# Interface mutations in an antibody Fv against a bacterial DNA-binding protein

The target is a bacterial DNA-binding protein with the sequence: MKYLIDTHIFLWMLFDETKLTEQAKKILSNINNEIYISLVSYWEISLKFSIGKIELEGIKPDELPDKAKDLGIQLLKITEYEVSTFYKLPRFEHKDPFDRLIIWQAINNNLILISKDKNFEDYLKFGLRLL

The starting Fv, numbered sequentially along each chain, is: VH: EVQLVESGGGLIQPGGSLRLSCVVSGFTFFRSYYSWIRQAPGKGLEWVSVIKSKGETSYADSVKGRFTISRDSSQNTLYLQMNSLRAEDTAVYYCARLFFPLNAWGQGTLVTVSS VL: DIQMTQSPSPLSASVGDRVTITCQASQDVSKKLNWYQQKPGKAPKLLIHDSKYLKAGVPSRFSGSGSGTDFTFTISSLQPEDIATYYCQQHYDTPYTFGGGTKVEIK

This is the structural model for those sequences.
């Protein structure tokens, strides 16, 4: 099975496993599952780190790709198709643009998105597969 | 609380085999680097083996071909199969999750290889 | 294999002394070097990760520095509970080799 993790799931895998659901832990621990992180998540982390909104316990954002590789997490790159067609994703209330692009990538790449954000359920009817 | 607990150590004759177990409790056993490290009596720490997040393994030259690291994620257990044991394999064997920031060590289990 | 040379090998000091331990790698390991404390009969404990970052809960009298091949571990004011053996370990490449250890004793 192929999964995309959102930014919070990635940070919880590194720094606070107690916030992961038992279902998420089982899926993330299964070596046969392909786990992806979006390039958008790294951008979000780097931005929030630079303005003091995220602390990484002495790790800098540019070390995180290596940490992801150590966990067997693969990079999902952004394509020009994805960014140029992003306008087609319907907007519900004021949503975080990082989240919306990650959702759009999950839809376009047929990945099951792992997230604890219940607001993502609004996108199920647009082809999002959500865990 | 987070714990790694080793078992399976004991007294064995040269040429024998043992399987060490390391049970993880108190946090999720998911993709990470898990290692065996050993310490001979009165000596320093020696890295023995690692199993990486995708199942790739690596071994110290002193044990390569004789020892096999493995894991069973459904039982939160790491194993070290030790074959063709020698006197110089006598040590306390630790299992450890060396992946920062969640570094953790077990208490160790003693393996004694003696005639 | 990356060799880790640690010095001094044994060290005697008085309570309140500044204690310095060095670790030298045979090749560049960037900042991927950890420091561990091991008390007799106990498993090692991580004190410092990636050269200089204290693990949460570690007293501020412990510090580390260095990058590349030369690394330093310091106890600014030795306390009786700091009697232990200290190890460096590189995690740059397998085998993840340890230094030979430095036993710190009170004289």
């Amino acid at each position: 099975m192929k999964y995309l993790i959102d930014t919070h799931i990635f940070l919880w895998m590194l720094f606070d496993e107690t916030k992961l659901t038992e279902q998420a832990k089982k899926i993330l621990s299964n070596i046969n599952n392909e786990i992806y992180i979006s390039l958008v998540s790294y951008w979000e982390i780097s931005l929030k780190f630079s303005i003091g909104k995220i602390e990484l316990e002495g790790i800098k954002p540019d070390e995180l790709p290596d940490k992801a590789k150590d966990l067997g997490i693969q990079l999902l790159k952004i394509t020009e198709y994805e960014v140029s067609t992003f306008y087609k994703l319907p907007r519900f209330e004021h949503k975080d643009p990082f989240d919306r692009l990650i959702i759009w990538q999950a839809i376009n790449n047929n990945l099951i998105l792992i997230s604890k954000d219940k607001n993502f359920e609004d996108y199920l009817k647009f082809g999002l597969r959500l865990l | 609380e987070v714990q790694l607990v080793e078992s399976g150590g004991g007294l064995i004759q040269p040429g024998g085999s043992l399987r060490l177990s390391c049970v993880v409790s108190g946090f999720t056993f998911f993709r990470s680097y898990y290692s065996w490290i050993r310490q001979a009596p009165g000596k320093g720490l020696e890295w023995v083996s690692v199993i990486k997040s995708k199942g790739e393994t690596s071994y110290a030259d002193s044990v390569k071909g004789r020892f096999t690291i493995s894991r069973d994620s459904s039982q939160n257990t790491l194993y070290l199969q030790m074959n063709s044991l020698r006197a110089e394999d006598t040590a306390v064997y630790y299992c450890a999750r060396l992946f920062f920031p969640l570094n953790a060590w077990g208490q160790g289990t003693l393996v004694t290889v003696s005639s | 294999d990356i060799q880790m040379t640690q010095s001094p090998s044994p060290l005697s000091a008085s309570v309140g002394d500044r204690v310095t331990i060095t670790c030298q790698a045979s090749q560049d390991v960037s900042k991927k070097l950890n420091w561990y404390q091991q008390k007799p009969g106990k498993a090692p404990k991580l004190l410092i990760h990636d050269s200089k970052y204290l693990k949460a809960g570690v007293p501020s009298r412990f510090s580390g520095s260095g990058s590349g091949t030369d690394f330093t571990f310091t106890i600014s004011s030795l306390q009786p509970e700091d009697i232990a053996t200290y190890y460096c370990q590189q995690h740059y490449d397998t085998p993840y080799t340890f230094g030979g250890g430095t036993k710190v004793e009170i004289k």

Nothing here has been measured; all structures and effects on binding are computed predictions.

## Heavy-chain contacts around target E17 and G72

In step 1, heavy-chain L102R is predicted to be advantageous. The leucine, in CDR-H3, rests against target E17. Arginine keeps that contact, adds a salt bridge to the glutamate and reaches target F15. A long, positively charged side chain plausibly suits a site where an acid lies near an aromatic ring. This variant becomes the parent sequence.

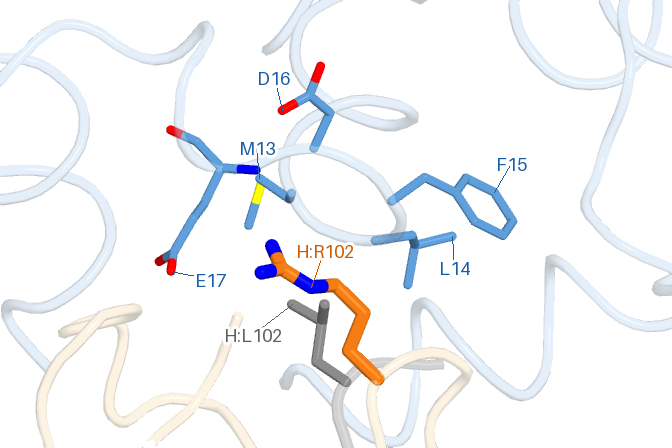
Heavy-chain L102R beside target F15 and E17, with the old side chain in gray, the new one in orange and target residues in blue. Here and below, any dashes link polar atoms that lie close in one sampled model; the description keeps to bonds found in a majority of the models.

Step 2, heavy-chain S53R+R102G, gives a predicted loss and is discarded. Heavy-chain S53, in CDR-H2, hydrogen-bonds to the backbone of target D70 and G72, whereas arginine lies against target I31 and G72 without those bonds. Glycine at heavy-chain 102 gives up target F15 and E17, and nearby binder residues also lose contacts. Either mutation could be responsible.

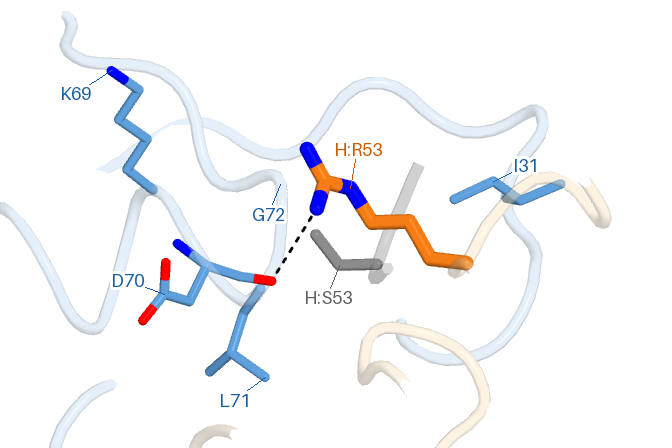
Heavy-chain S53R with target I31, D70, L71 and G72.

Heavy-chain T28A+R31Y, in CDR-H1, is predicted to be damaging in step 3. Position 28 only grazes the target as either residue. Heavy-chain R31, however, hydrogen-bonds to the backbone of target L28, N30 and N33, and tyrosine replaces these bonds with packing around target M13, L28, S29 and L71. That exchange is the likelier cause, although the mutations are not separated and heavy-chain R102 also loses its salt bridge. Neither is kept.

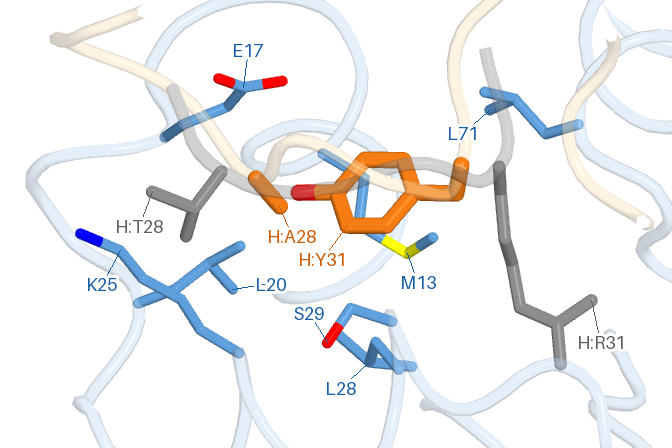
Heavy-chain T28A+R31Y with target M13, K25, L28, S29 and L71.

In step 4, heavy-chain F29I is predicted to be tolerated, with essentially no change, and the parent sequence stands. The phenylalanine only brushes target S29, while isoleucine settles against target E17 and L28. Meanwhile heavy-chain R102 trades its salt bridge for a hydrogen bond to the backbone of target F15, so the changes may offset one another.

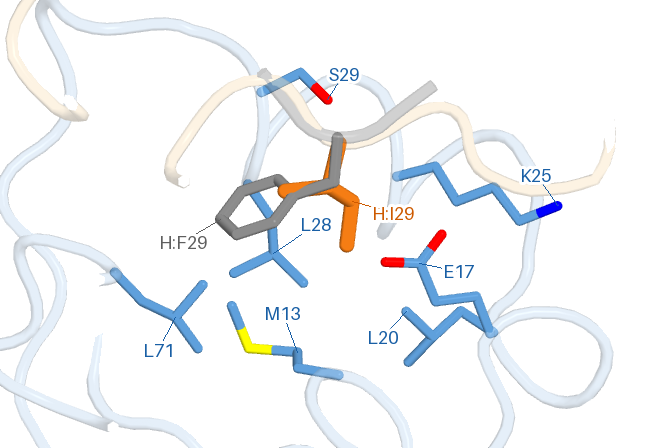
Heavy-chain F29I among target E17, L28 and S29.

Step 5 combines heavy-chain Y33P+K54L for a predicted gain, and both mutations enter the parent sequence. Position 33 still touches target D70, and position 54 still touches target G72, so the direct contacts explain little. Heavy-chain R31 gains a hydrogen bond to the backbone of target L71, which may reflect better seating of the loops. Heavy-chain R102 loses its salt bridge to target E17, suggesting that this bridge is dispensable.

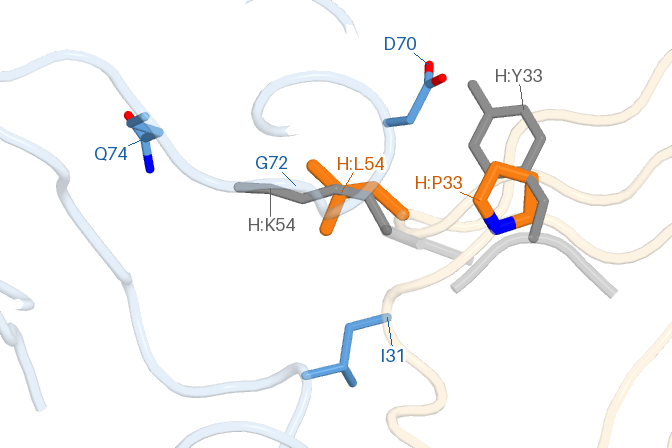
Heavy-chain Y33P+K54L near target D70 and G72.

## The target backbone near L28 and L71

Step 6 applies heavy-chain R31Y alone, and the predicted loss is large. In the parent sequence, which is retained, the arginine hydrogen-bonds to the backbone of target L28, N30, N33, L71 and G72 and lies against target I35 and L71. Here target helices give way to loops, an arrangement that typically exposes carbonyl oxygens to donors such as a guanidinium group. Tyrosine presumably cannot reproduce this network, but the variant cannot be placed reliably, so its contacts are unknown.

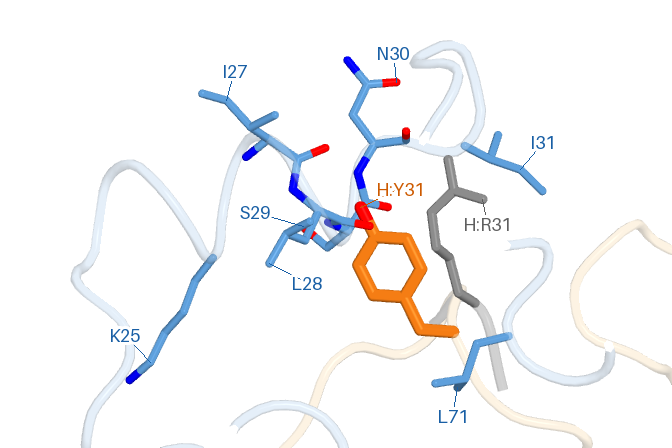
Heavy-chain R31Y, overlaid on the pose of the parent sequence, with target L28, S29, N30 and L71.

Heavy-chain S53F, in step 7, is predicted to be damaging and is set aside. Serine's hydrogen bonds to target D70 and G72 and its contact with L71 give way to a ring resting on target I31. Heavy-chain L54 also leaves target G72. As with arginine earlier, the side chain seems too bulky for a close approach.

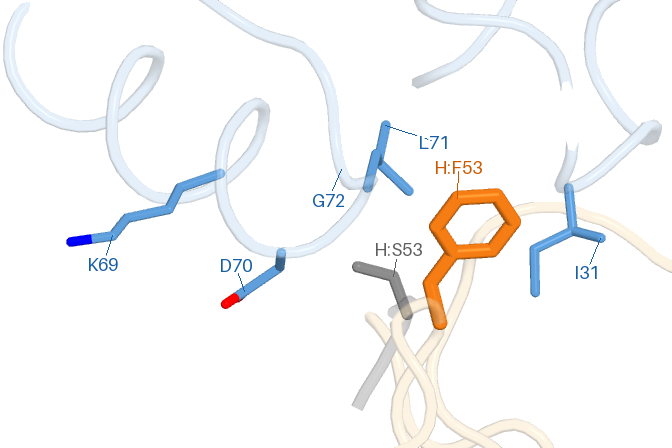
Heavy-chain S53F beside target I31, D70, L71 and G72.

For step 8, heavy-chain R31G+F100M brings a large predicted loss and is dropped. Glycine removes the side chain that bonds to the target backbone, while methionine replaces a CDR-H3 ring lying on target L14 and L71. The modelled complex is too uncertain to show new contacts. Step 6 suggests that losing the arginine could suffice, leaving the effect of methionine unresolved.

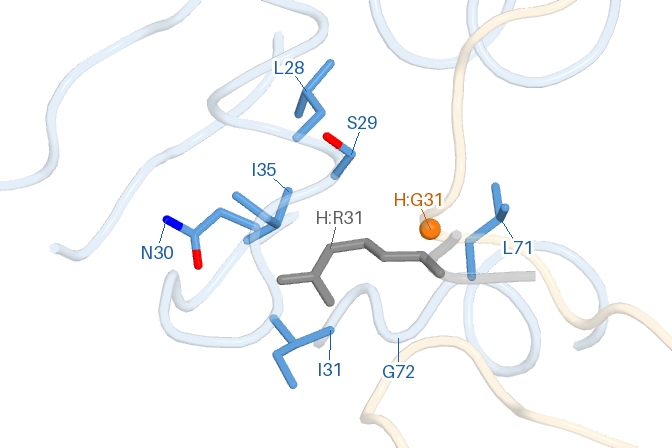
Heavy-chain R31G with target L28, N30, I35, L71 and G72.

## The light-chain edge

Step 9, heavy-chain R97Y + light-chain Y53M, is predicted to be damaging. Heavy-chain R97 has only a glancing contact with target E17, and tyrosine finds no lasting partner. Light-chain Y53, in CDR-L2, covers target G58 and K60, whereas methionine retains only G58. A flat ring may fit this target loop better, but the loss cannot be assigned to either mutation, and neither is carried forward.

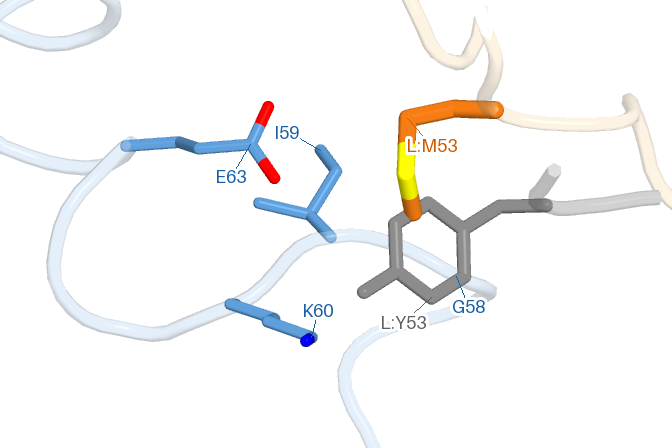
Light-chain Y53M with target G58, I59, K60 and E63.

With light-chain K32R in step 10, the predicted effect is neutral and the parent sequence is unchanged. Lysine and arginine each form a salt bridge from CDR-L1 to target D66, so either positive side chain appears to serve.

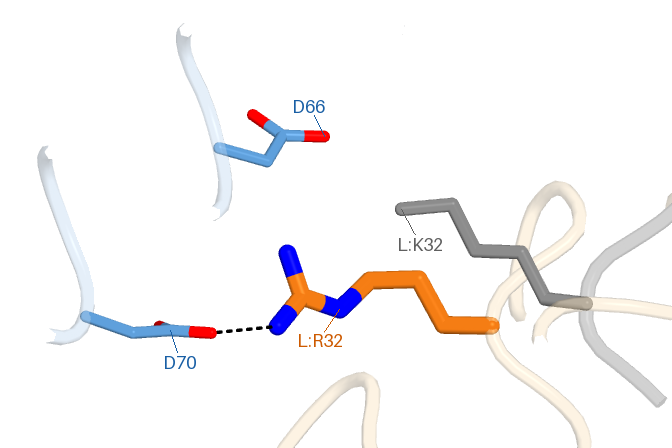
Light-chain K32R near target D66 and D70.

## The heavy-chain loops and their neighbours

In step 11, heavy-chain R31W is predicted to be severely damaging and is not adopted. Tryptophan hydrogen-bonds to the backbone of target S29 and lies across target S29, I31, L71 and G72, but the arginine's network is gone. Heavy-chain S53 loses its contacts with target L71 and G72, and heavy-chain L54 also parts from G72. The rigid indole thus seems both to replace the guanidinium poorly and to unsettle CDR-H2.

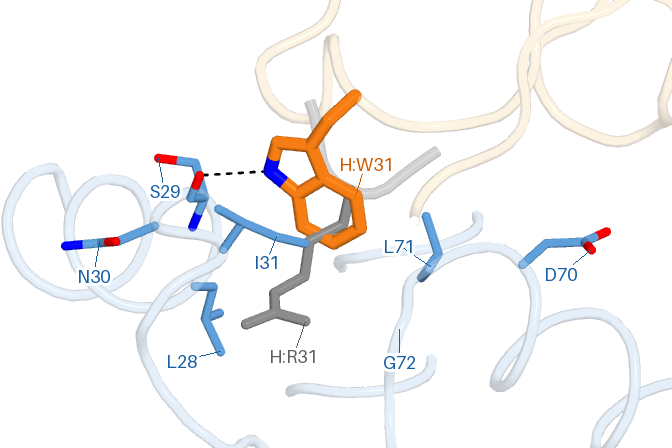
Heavy-chain R31W among target S29, I31, L71 and G72.

Heavy-chain S53G is predicted to be tolerated in step 12, with no clear difference, so serine stays. Glycine gives up the contacts with target L71 and G72 but bonds to target D70 backbone to backbone. Elsewhere, heavy-chain K52 gains a salt bridge to target D70 and heavy-chain T28 and F100 gain backbone hydrogen bonds, while light-chain K32 loses its bridge. Set beside phenylalanine, this suggests that small size matters more than the hydroxyl.

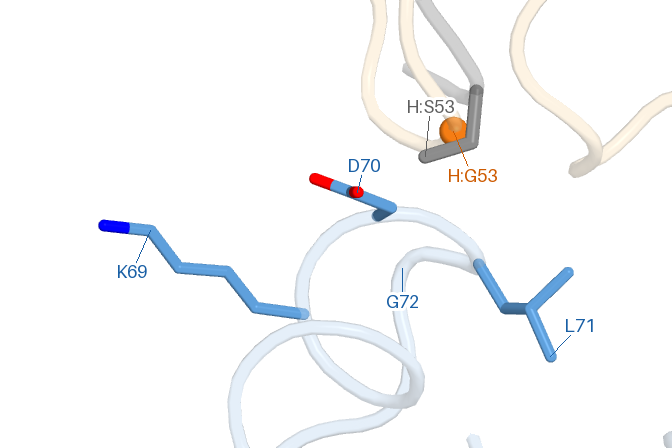
Heavy-chain S53G with target D70, L71 and G72.

Step 13 introduces heavy-chain P101L, a predicted gain that joins the parent sequence. The proline sits against target F15, whereas leucine merely skims target E57, so its own contacts do not explain the result. The adjacent heavy-chain F100 now reaches target F15 and K67, although heavy-chain P33 leaves target D70. Removing proline's backbone constraint may let CDR-H3 seat that phenylalanine better.

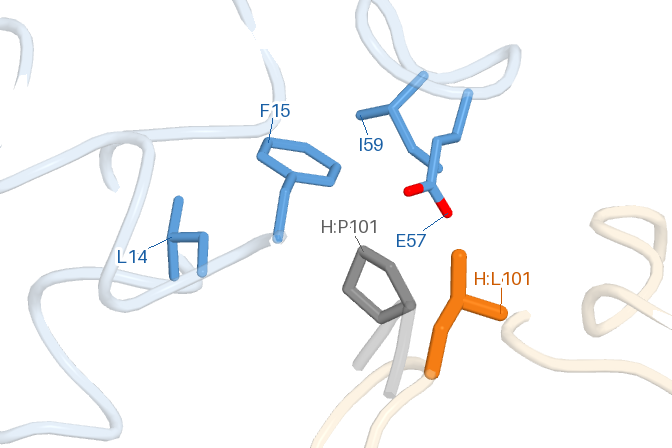
Heavy-chain P101L near target L14, F15, E57 and I59.

In step 14, heavy-chain S53L + light-chain Y53I produces a large predicted loss, and both mutations are discarded. Like the other bulky replacements for this serine, leucine meets target I31 and forfeits the hydrogen bonds to target D70 and G72. The light-chain isoleucine still touches target G58 and I59 but lacks the tyrosine's hydrogen bond to target E63. Light-chain K32 also loses its salt bridge to target D66. Both chains may therefore contribute.

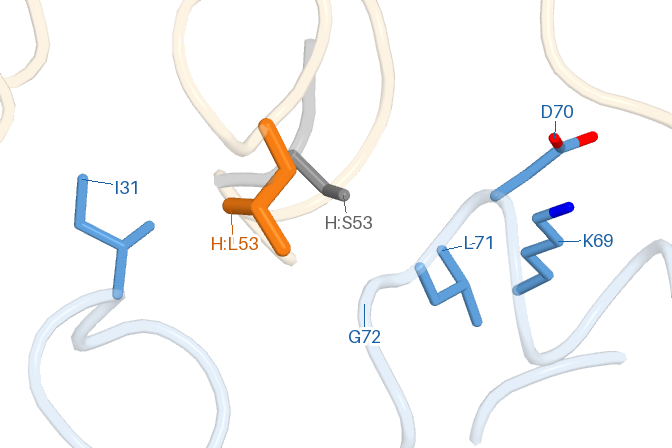
Heavy-chain S53L beside target I31, D70, L71 and G72.

Heavy-chain F27R+F29L, in step 15, is predicted to be advantageous and is kept. Heavy-chain F27 lies against target E17 and K25; arginine instead forms a salt bridge with target E22 and a backbone hydrogen bond with target K25. Heavy-chain F29 by now touches target M13 and L28, and leucine extends this to target E17 and L20, with a backbone hydrogen bond to E17. Charge pairing and a closer aliphatic fit may together outweigh the bond lost between heavy-chain R31 and target N30, though neither mutation is tested alone.

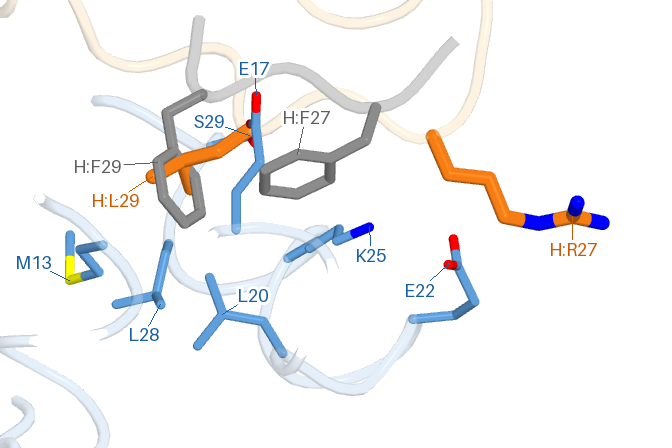
Heavy-chain F27R+F29L with target M13, E17, L20, E22, K25 and L28.

## The interface as a whole

The best design carries heavy-chain F27R+F29L+Y33P+K54L+P101L+L102R with an unchanged light chain. It shows a large predicted gain over the start, and its interface is modelled with confidence.

Its sequence is: VH: EVQLVESGGGLIQPGGSLRLSCVVSGRTLFRSPYSWIRQAPGKGLEWVSVIKSLGETSYADSVKGRFTISRDSSQNTLYLQMNSLRAEDTAVYYCARLFFLRNAWGQGTLVTVSS VL: DIQMTQSPSPLSASVGDRVTITCQASQDVSKKLNWYQQKPGKAPKLLIHDSKYLKAGVPSRFSGSGSGTDFTFTISSLQPEDIATYYCQQHYDTPYTFGGGTKVEIK

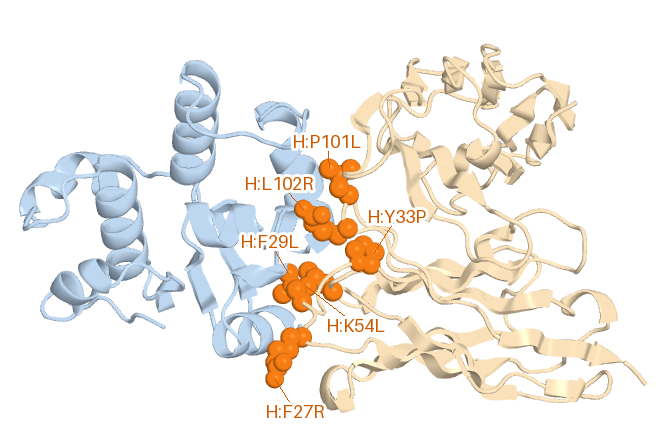
The whole final complex, with the target in pale blue, the binder in pale orange and side chains that differ from the start as orange spheres.

The predictions favor, above all, arginine at heavy-chain 31, bonding to the target backbone around L28, L71 and G72, together with a small residue, serine or glycine, at heavy-chain 53. In the favored design, heavy-chain F99 and F100 cover the hydrophobic surface of target L14, F15, I59 and L71. Beside them, leucine is preferred to proline at heavy-chain 101, and arginine to leucine at 102. Heavy-chain R27 with L29, and P33 with L54, are supported only as pairs.

Around this core, the modelled interface matches positive side chains to target acids: heavy-chain R27 to E22, heavy-chain R97 to E17, light-chain K31 to E63 and light-chain K32, where arginine also serves, to D66. Tyrosine appears worth keeping at light-chain 53, although it is only ever replaced alongside another mutation. What the predictions most clearly disfavor is an aromatic ring in place of heavy-chain R31, or bulk at heavy-chain 53.